# An antibody Fv at the helical face of Holo

The starting design was an antibody Fv modelled against a helical surface of Holo, a protein from Actinomycetes, and the loops adjoining it.

Target sequence: MTQQTTAPIDVIKEWILGKHEDRTDVAADEDLIENRLVDSLSFVEFVFLIEETAGVEIDLDNLDINDVRTLDAIEKRFLAG

Starting design: VH: QVQLQESGPGLVKPSETLSLTCTVSGFSVSNYLLHWVRQAPGKGLEWLGVIYVTLNTKYNTPFTSRLTISVDTSKNQFSLKLSSVTAADTAVYYCARAHLMAIDHWGQGTLVTVSS VL: EIVLTQSPDFQSVTPKEKVTITCRASQSLSLKLHWYQQKPDQSPKLLIKHVSTLESGIPSRFSGSGSGTDFTLTINSLEAEDAATYYCQQSRKYPATFGQGTKLEIK

Here is the predicted structure of the unmutated complex.
């Protein structure tokens, strides 16, 4: 029997929080890029995390940055059933 | 501190189902990609399949009709079932964890022999 | 399916030598190529992820390079404990695939 107890978006949220000791939360509509929660150094890892969490392939060369700009956008674009 | 350990019968009869469990510690099975990989004696590594945090699975093409990977979050375990085995399924079976698309931790492996 | 072809299949090497193992992919991999070491009777161990990132705890004599379809694992000064089989693996497309392996033995 297979059960899921962690919402997939929370995996991504906790990864972000793990990189920012000054934060205790990230709002679902908060701009991750503008607020520097994901920067050029972490962006490739961030996309890999989304791919592995969602079970999808993401082509970095063709990715619309607005699809990954907020937790809400990520959830709607990649995690909605 | 991250550890994975395979368990299950070491001998399985042809046509029966091979069933293995991977017990993990140091992380939650619900937060990582979980893989099964096998290695026939004297041969290379063969990827079998993966289960995602979303519980979707992907299986290597030859195994799509015989392989099931599942997760038991309450026991912090994931498992493999391979039906209708033959001698060609004799191998060391590894469970493994991936992070950021790389397999960063492997179990110690368990030999399963398919023999009458 | 993405095929990974390693070269050489086998190499007999002397300690302190520089060793180079190549992995050629049938399709471009971007950064989704990884290297594993497997010593006799042991499970594989991740050496290098994302082409060139050294995994924590791995000696600095190991390095990775490449892009597109051509990738290289380098052992800059071989140690006796580096006798093992080395595998490249791609995570760009499912099914994930491994190279056939490169076995290094000490001369």
């Amino acid at each position: 029997m297979t059960q899921q107890t962690t919402a997939p978006i929370d995996v991504i949220k906790e990864w972000i929080l793990g990189k920012h000791e000054d934060r205790t939360d990230v709002a679902a509509d908060e701009d991750l890029i503008e607020n520097r929660l994901v920067d050029s150094l972490s962006f490739v890892e961030f996309v890999f995390l989304i791919e592995e969490t969602a079970g999808v392939e993401i082509d970095l060369d063709n990715l619309d940055i607005n699809d990954v700009r907020t937790l809400d956008a990520i959830e709607k674009r990649f995690l909605a059933g | 501190q991250v550890q994975l350990q395979e368990s299950g019968p070491g001998l399985v009869k042809p046509s029966e189902t091979l069933s293995l469990t991977c017990t993990v510690s140091g992380f939650s099975v619900s937060n990582y990609l979980l893989h099964w990989v096998r290695q026939a004696p004297g041969k290379g590594l063969e990827w079998l399949g993966v289960i995602y945090v979303t519980l979707n699975t992907k299986y290597n093409t030859p195994f799509t009709s015989r392989l099931t990977i599942s997760v038991d979050t309450s026991k912090n375990q994931f498992s493999l079932k391979l039906s209708s085995v033959t001698a060609a399924d004799t191998a060391v079976y590894y469970c493994a964890r991936a992070h950021l698309m790389a397999i960063d931790h492997w179990g110690q492996g368990t030999l399963v022999t398919v023999s009458s | 399916e993405i095929v990974l072809t390693q070269s050489p299949d086998f190499q007999s090497v002397t300690p302190k030598e520089k060793v180079t193992i190549t992995c050629r992919a049938s399709q471009s991999l971007s950064l989704k190529l990884h290297w594993y070491q497997q010593k006799p009777d042991q499970s594989p161990k991740l050496l290098i992820k994302h082409v060139s990132t050294l995994e924590s705890g791995i000696p600095s004599r190991f390095s990775g390079s490449g892009s597109g379809t051509d990738f290289t694992l380098t052992i800059n000064s071989l140690e006796a404990e580096d006798a093992a089989t080395y595998y490249c693996q791609q995570s760009r497309k499912y099914p994930a695939t491994f190279g056939q392996g490169t076995k290094l033995e000490i001369k």

Residues are numbered sequentially along each chain, not by an antibody convention. At the centre of the interface, heavy-chain L100 and M101 of CDR-H3 lay on the target helix bearing E45, F48, L49 and E52, and heavy-chain L33 also met target E52. Light-chain K32 and H50 rested against target F48, while light-chain R92 formed a salt bridge with target E57 in the following loop. CDR-H2 and the nearby heavy-chain framework reached the target's N-terminal region, from T2 to P8.

Each candidate carried one replacement and was compared with the template, the best design up to that point. All structures and outcomes were computed predictions rather than laboratory measurements.

## The first CDR of each chain

The first candidate carried heavy-chain L33F, at a leucine that lay against target E52. It was predicted to bind worse than the starting design. No reliable pose emerged, so the new contacts were unknown, but the phenylalanine ring may have needed more room than the site offered.

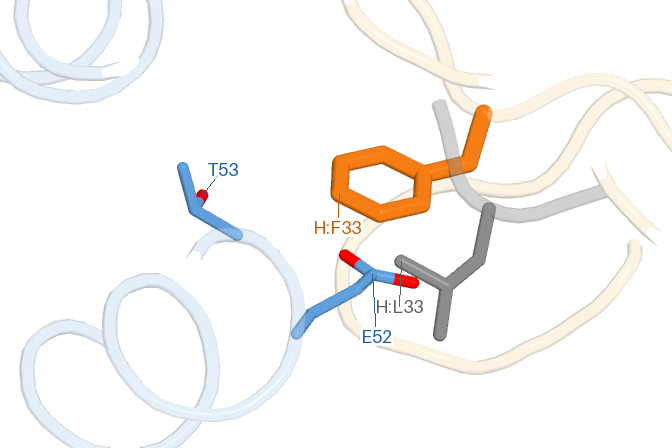
Heavy-chain L33F beside target E52 and T53, with the old side chain in gray, the new one in orange and the target's residues in blue. The close-ups each come from a single predicted structure, whose polar contacts are dashed; the text follows the consensus of the predictions, so the two can differ.

Light-chain L31G removed a side chain that only grazed target V44 and F48. Predicted binding was reduced, and the Fv could not be placed with confidence. The leucine may have helped cover this hydrophobic patch, or glycine may have made CDR-L1 too flexible.

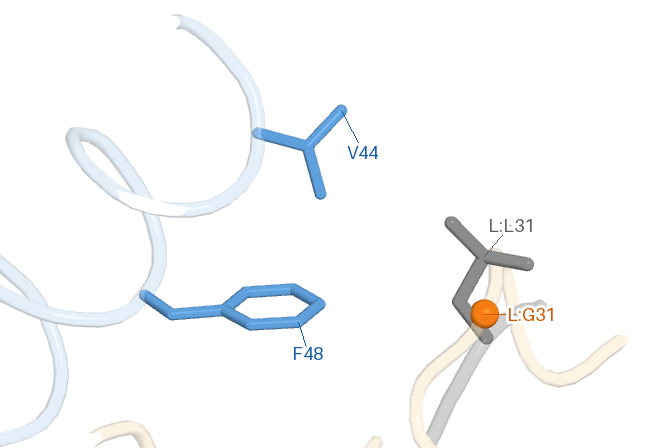
Light-chain L31G with target V44 and F48.

## The central helix around target F48 and E52

Heavy-chain M101L replaced a methionine that contacted target F48 and E52 and made a backbone hydrogen bond to the latter. The replacement was computed to be favorable, and this candidate became the template. Leucine kept those interactions and also reached target E51, while light-chain K32 gained a hydrogen bond to the backbone of target I58. Heavy-chain Y52 lost its contact with target E52, and heavy-chain V53 its backbone hydrogen bond to target Q4. The branched, less flexible leucine probably fitted the helix surface well enough to outweigh these losses.

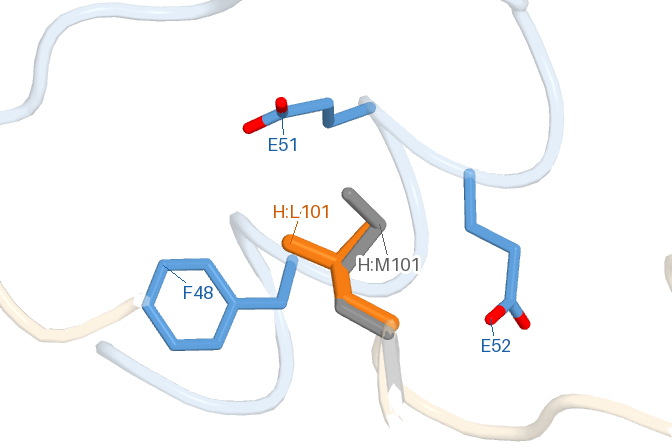
Heavy-chain M101L with target F48, E51 and E52.

The next candidate, heavy-chain L101G, took away the side chain now covering target F48, E51 and E52. It was predicted to bind far worse and gave no dependable pose. Glycine can still hydrogen-bond through its backbone, which suggested that the position also needed nonpolar bulk or a more restrained loop.

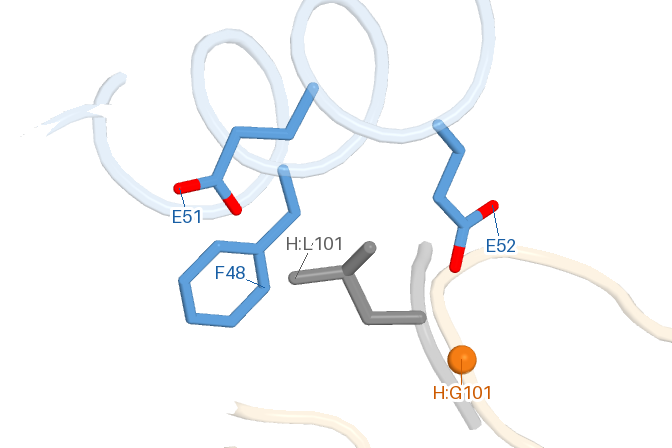
Heavy-chain L101G beside target F48, E51 and E52.

Light-chain H50F exchanged the imidazole lying against target F48 for a phenyl ring. Predicted binding was greatly reduced, and the arrangement of the complex became uncertain. Although phenylalanines often pack well together, this site may have depended on the particular shape or polar nitrogens of histidine.

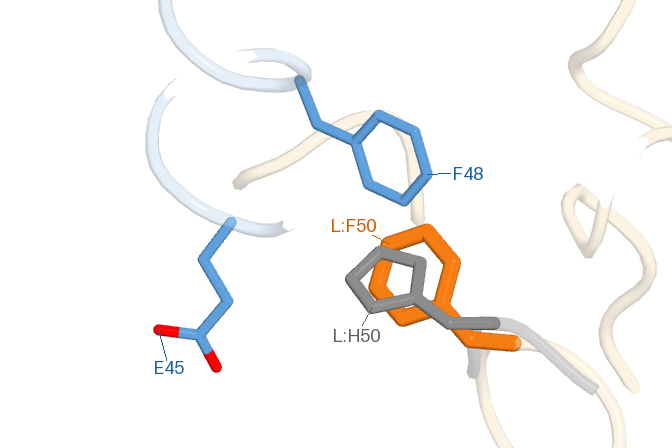
Light-chain H50F with target E45 and F48.

Heavy-chain A98S added a hydroxyl to an alanine in marginal contact with target E52. Predicted binding was essentially unchanged, and the template kept alanine. The serine formed a hydrogen bond to target E52 and heavy-chain Y52 regained contact with that glutamate, but the backbone hydrogen bond from heavy-chain L101 disappeared. The gains and the loss appeared to cancel.

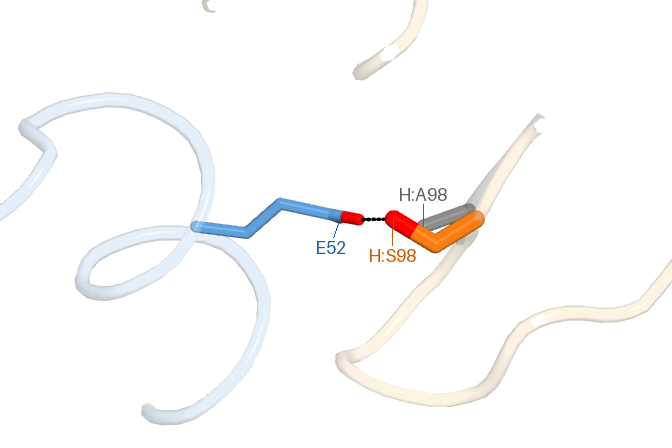
Heavy-chain A98S next to target E52.

Heavy-chain L100W altered a leucine that sat on target E45 and L49 and hydrogen-bonded through its backbone to target E52. This replacement was computed to be strongly unfavorable. With no trustworthy pose the cause could only be inferred, but the broad, rigid indole was probably too large for the space along the helix.

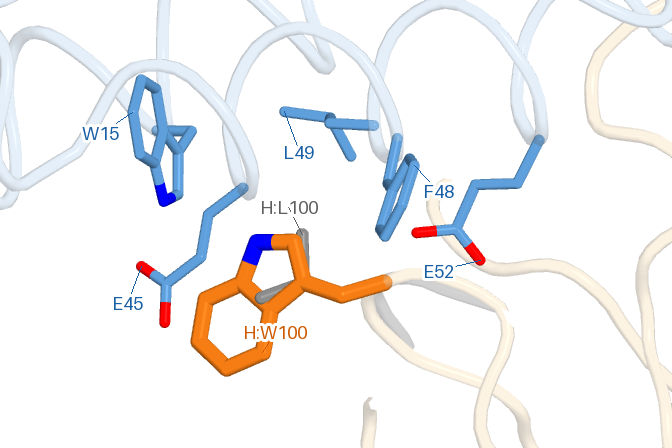
Heavy-chain L100W among target W15, E45, F48, L49 and E52.

Light-chain K32N replaced a lysine that leaned on target F48, formed a salt bridge with target E51 and hydrogen-bonded to the backbone of target I58. The candidate was predicted to bind worse. Asparagine retained only the contact with target F48, presumably because it lacked both the charge and the reach for the polar interactions.

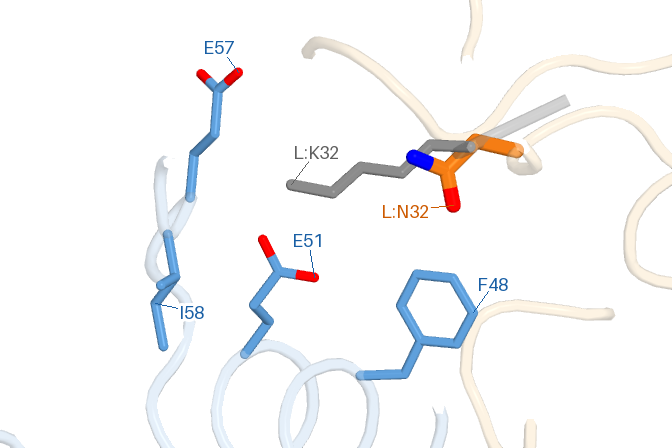
Light-chain K32N with target F48, E51, E57 and I58.

## The second CDR of each chain

Heavy-chain V53E put a carboxylate where valine touched target P8 and V11. Predicted binding was sharply reduced, and no binding mode could be assigned with confidence. These nonpolar target residues would probably have offered a charged group nothing in return for the water it had to shed.

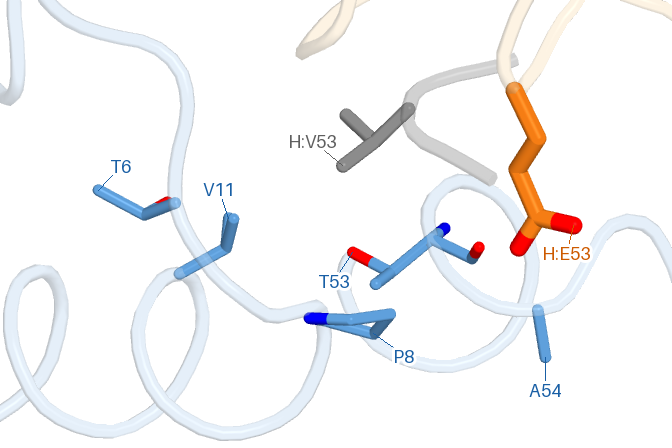
Heavy-chain V53E with target T6, P8, V11, T53 and A54.

Heavy-chain Y52L changed a tyrosine that, in the template, rested on target G55. Predicted binding was improved, and the replacement was carried forward with heavy-chain M101L. The leucine only brushed target E52, A54 and G55. Light-chain R92 took over from light-chain K93 in packing against target E57, heavy-chain L101 lost contact with target E51, and light-chain K32 lost its hydrogen bond to target I58. These shifts did not clearly explain the gain.

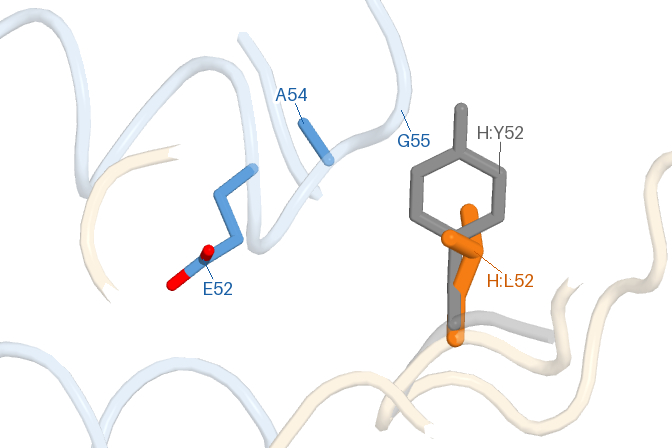
Heavy-chain Y52L beside target E52, A54 and G55.

Light-chain H50V substituted a small branched side chain for the histidine adjoining target F48. This candidate was predicted to bind much worse than the new template. Valine still touched target F48, but light-chain L31 lost the packing it had by then acquired against that ring. Together with the phenylalanine result, this suggested that hydrophobicity alone could not stand in for the shape and polarity of histidine.

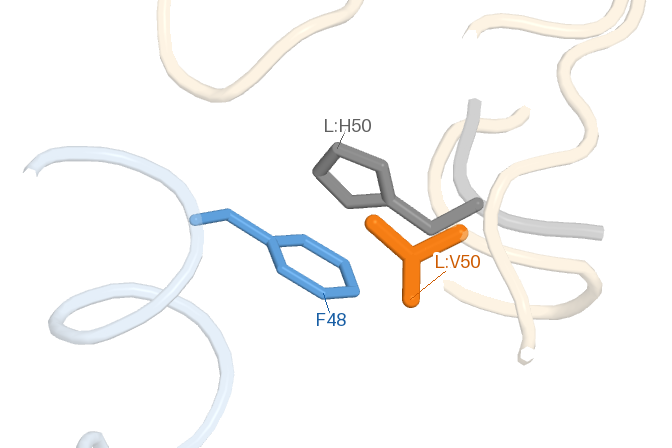
Light-chain H50V next to target F48.

## The heavy-chain loops across the target helices

Heavy-chain L100F placed a phenyl ring where leucine met target E45 and L49 and made a backbone hydrogen bond to target E52. The replacement was computed to be unfavorable. Phenylalanine nevertheless preserved these interactions and reached target W15, and heavy-chain L101 again touched target E51, so the contacts alone did not account for the result. The order of leucine, phenylalanine and tryptophan was consistent with a penalty that grew with bulk.

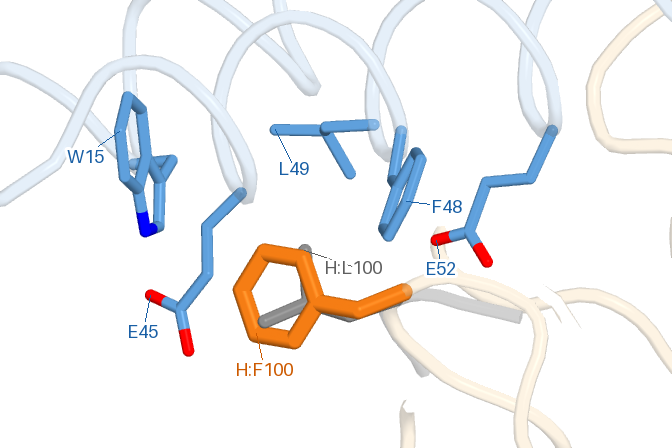
Heavy-chain L100F among target W15, E45, F48, L49 and E52.

In heavy-chain T54I, a threonine lying against target P8 became isoleucine. Predicted binding was greatly reduced, and the pose was too uncertain to interpret. Because both residues are β-branched, the lost hydroxyl or the added bulk seemed a likelier cause than a change in backbone preference.

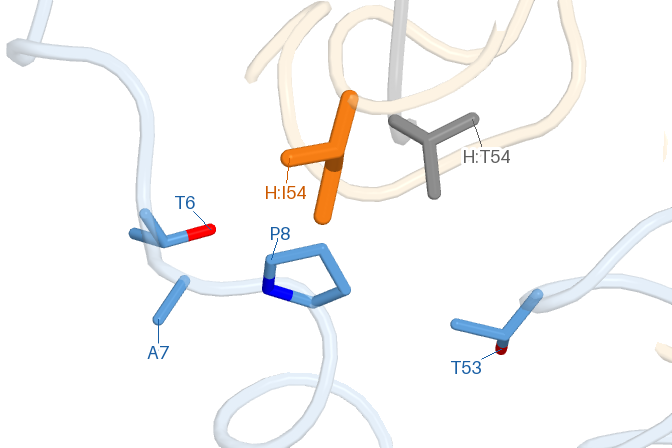
Heavy-chain T54I, laid onto the earlier design's pose, with target T6, A7, P8 and T53.

Heavy-chain A98R introduced a long, positive side chain where alanine lightly touched target E52. The candidate was predicted to bind worse. Arginine made no salt bridge and remained in only slight contact with the glutamate, although heavy-chain L101 regained target E51 and light-chain K32 its hydrogen bond to target I58. The contacts gave no clear cause, but the tolerance of serine suggested a site suited to small residues.

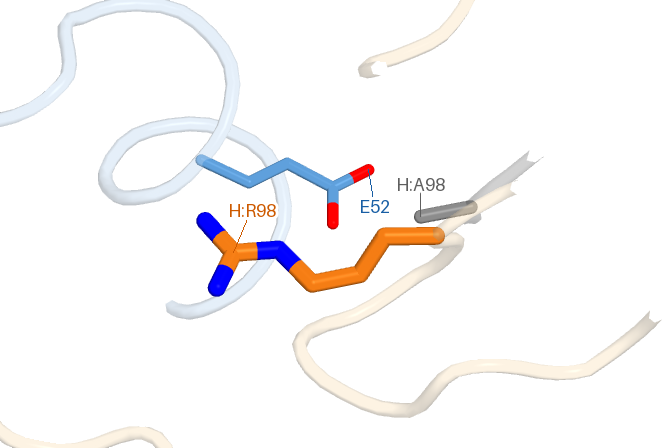
Heavy-chain A98R beside target E52.

Heavy-chain L33A shortened the CDR-H1 leucine that rested on target E52. Predicted binding was greatly improved, and this candidate became the template. Alanine kept the contact with the glutamate, and light-chain Y94 now packed against target G55. Since phenylalanine had the opposite effect, a smaller residue here probably let the Fv settle more closely onto the target.

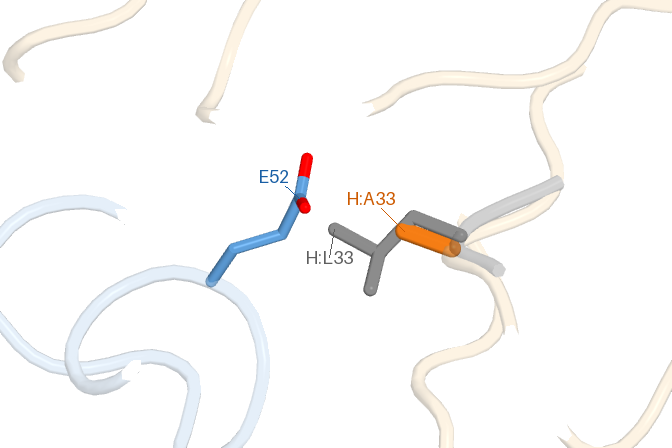
Heavy-chain L33A with target E52.

## The interface as a whole

The best design combined heavy-chain L33A, Y52L and M101L with the original light chain. It was predicted to bind far better than the starting design, and its interface was modelled with confidence.

Final design: VH: QVQLQESGPGLVKPSETLSLTCTVSGFSVSNYALHWVRQAPGKGLEWLGVILVTLNTKYNTPFTSRLTISVDTSKNQFSLKLSSVTAADTAVYYCARAHLLAIDHWGQGTLVTVSS VL: EIVLTQSPDFQSVTPKEKVTITCRASQSLSLKLHWYQQKPDQSPKLLIKHVSTLESGIPSRFSGSGSGTDFTLTINSLEAEDAATYYCQQSRKYPATFGQGTKLEIK

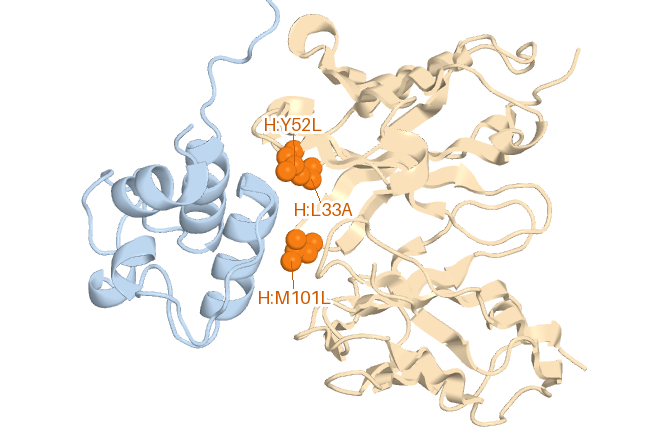
The whole final complex, with the target in pale blue, the binder in pale orange and the side chains that differ from the start as orange spheres.

The predictions favored a binder that covered the target helix from E45 to E52 with medium-sized aliphatic side chains. Leucine was the best residue tried at heavy-chain 100 and 101, where side-chain packing accompanied backbone hydrogen bonds to target E52. Near that glutamate, compact residues were preferred: alanine at heavy-chain 33, alanine or serine at heavy-chain 98, and leucine over tyrosine at heavy-chain 52.

Target F48 was best served by light-chain L31, H50 and K32, with the lysine also pairing with target E51. At the edges, the predictions favored heavy-chain V53 and T54 against target P8. Light-chain R92 and Y94 met target E57 and G55, respectively, although neither was varied.

The predictions argued against aromatic residues at heavy-chain 33 and 100, glycine at heavy-chain 101 or light-chain 31, and nonpolar substitutes for light-chain H50 or heavy-chain T54. They also disfavored asparagine at light-chain 32, glutamate at heavy-chain 53 and arginine at heavy-chain 98. On this surface, matching side-chain size and polarity to each site appeared to matter more for predicted binding than adding contacts.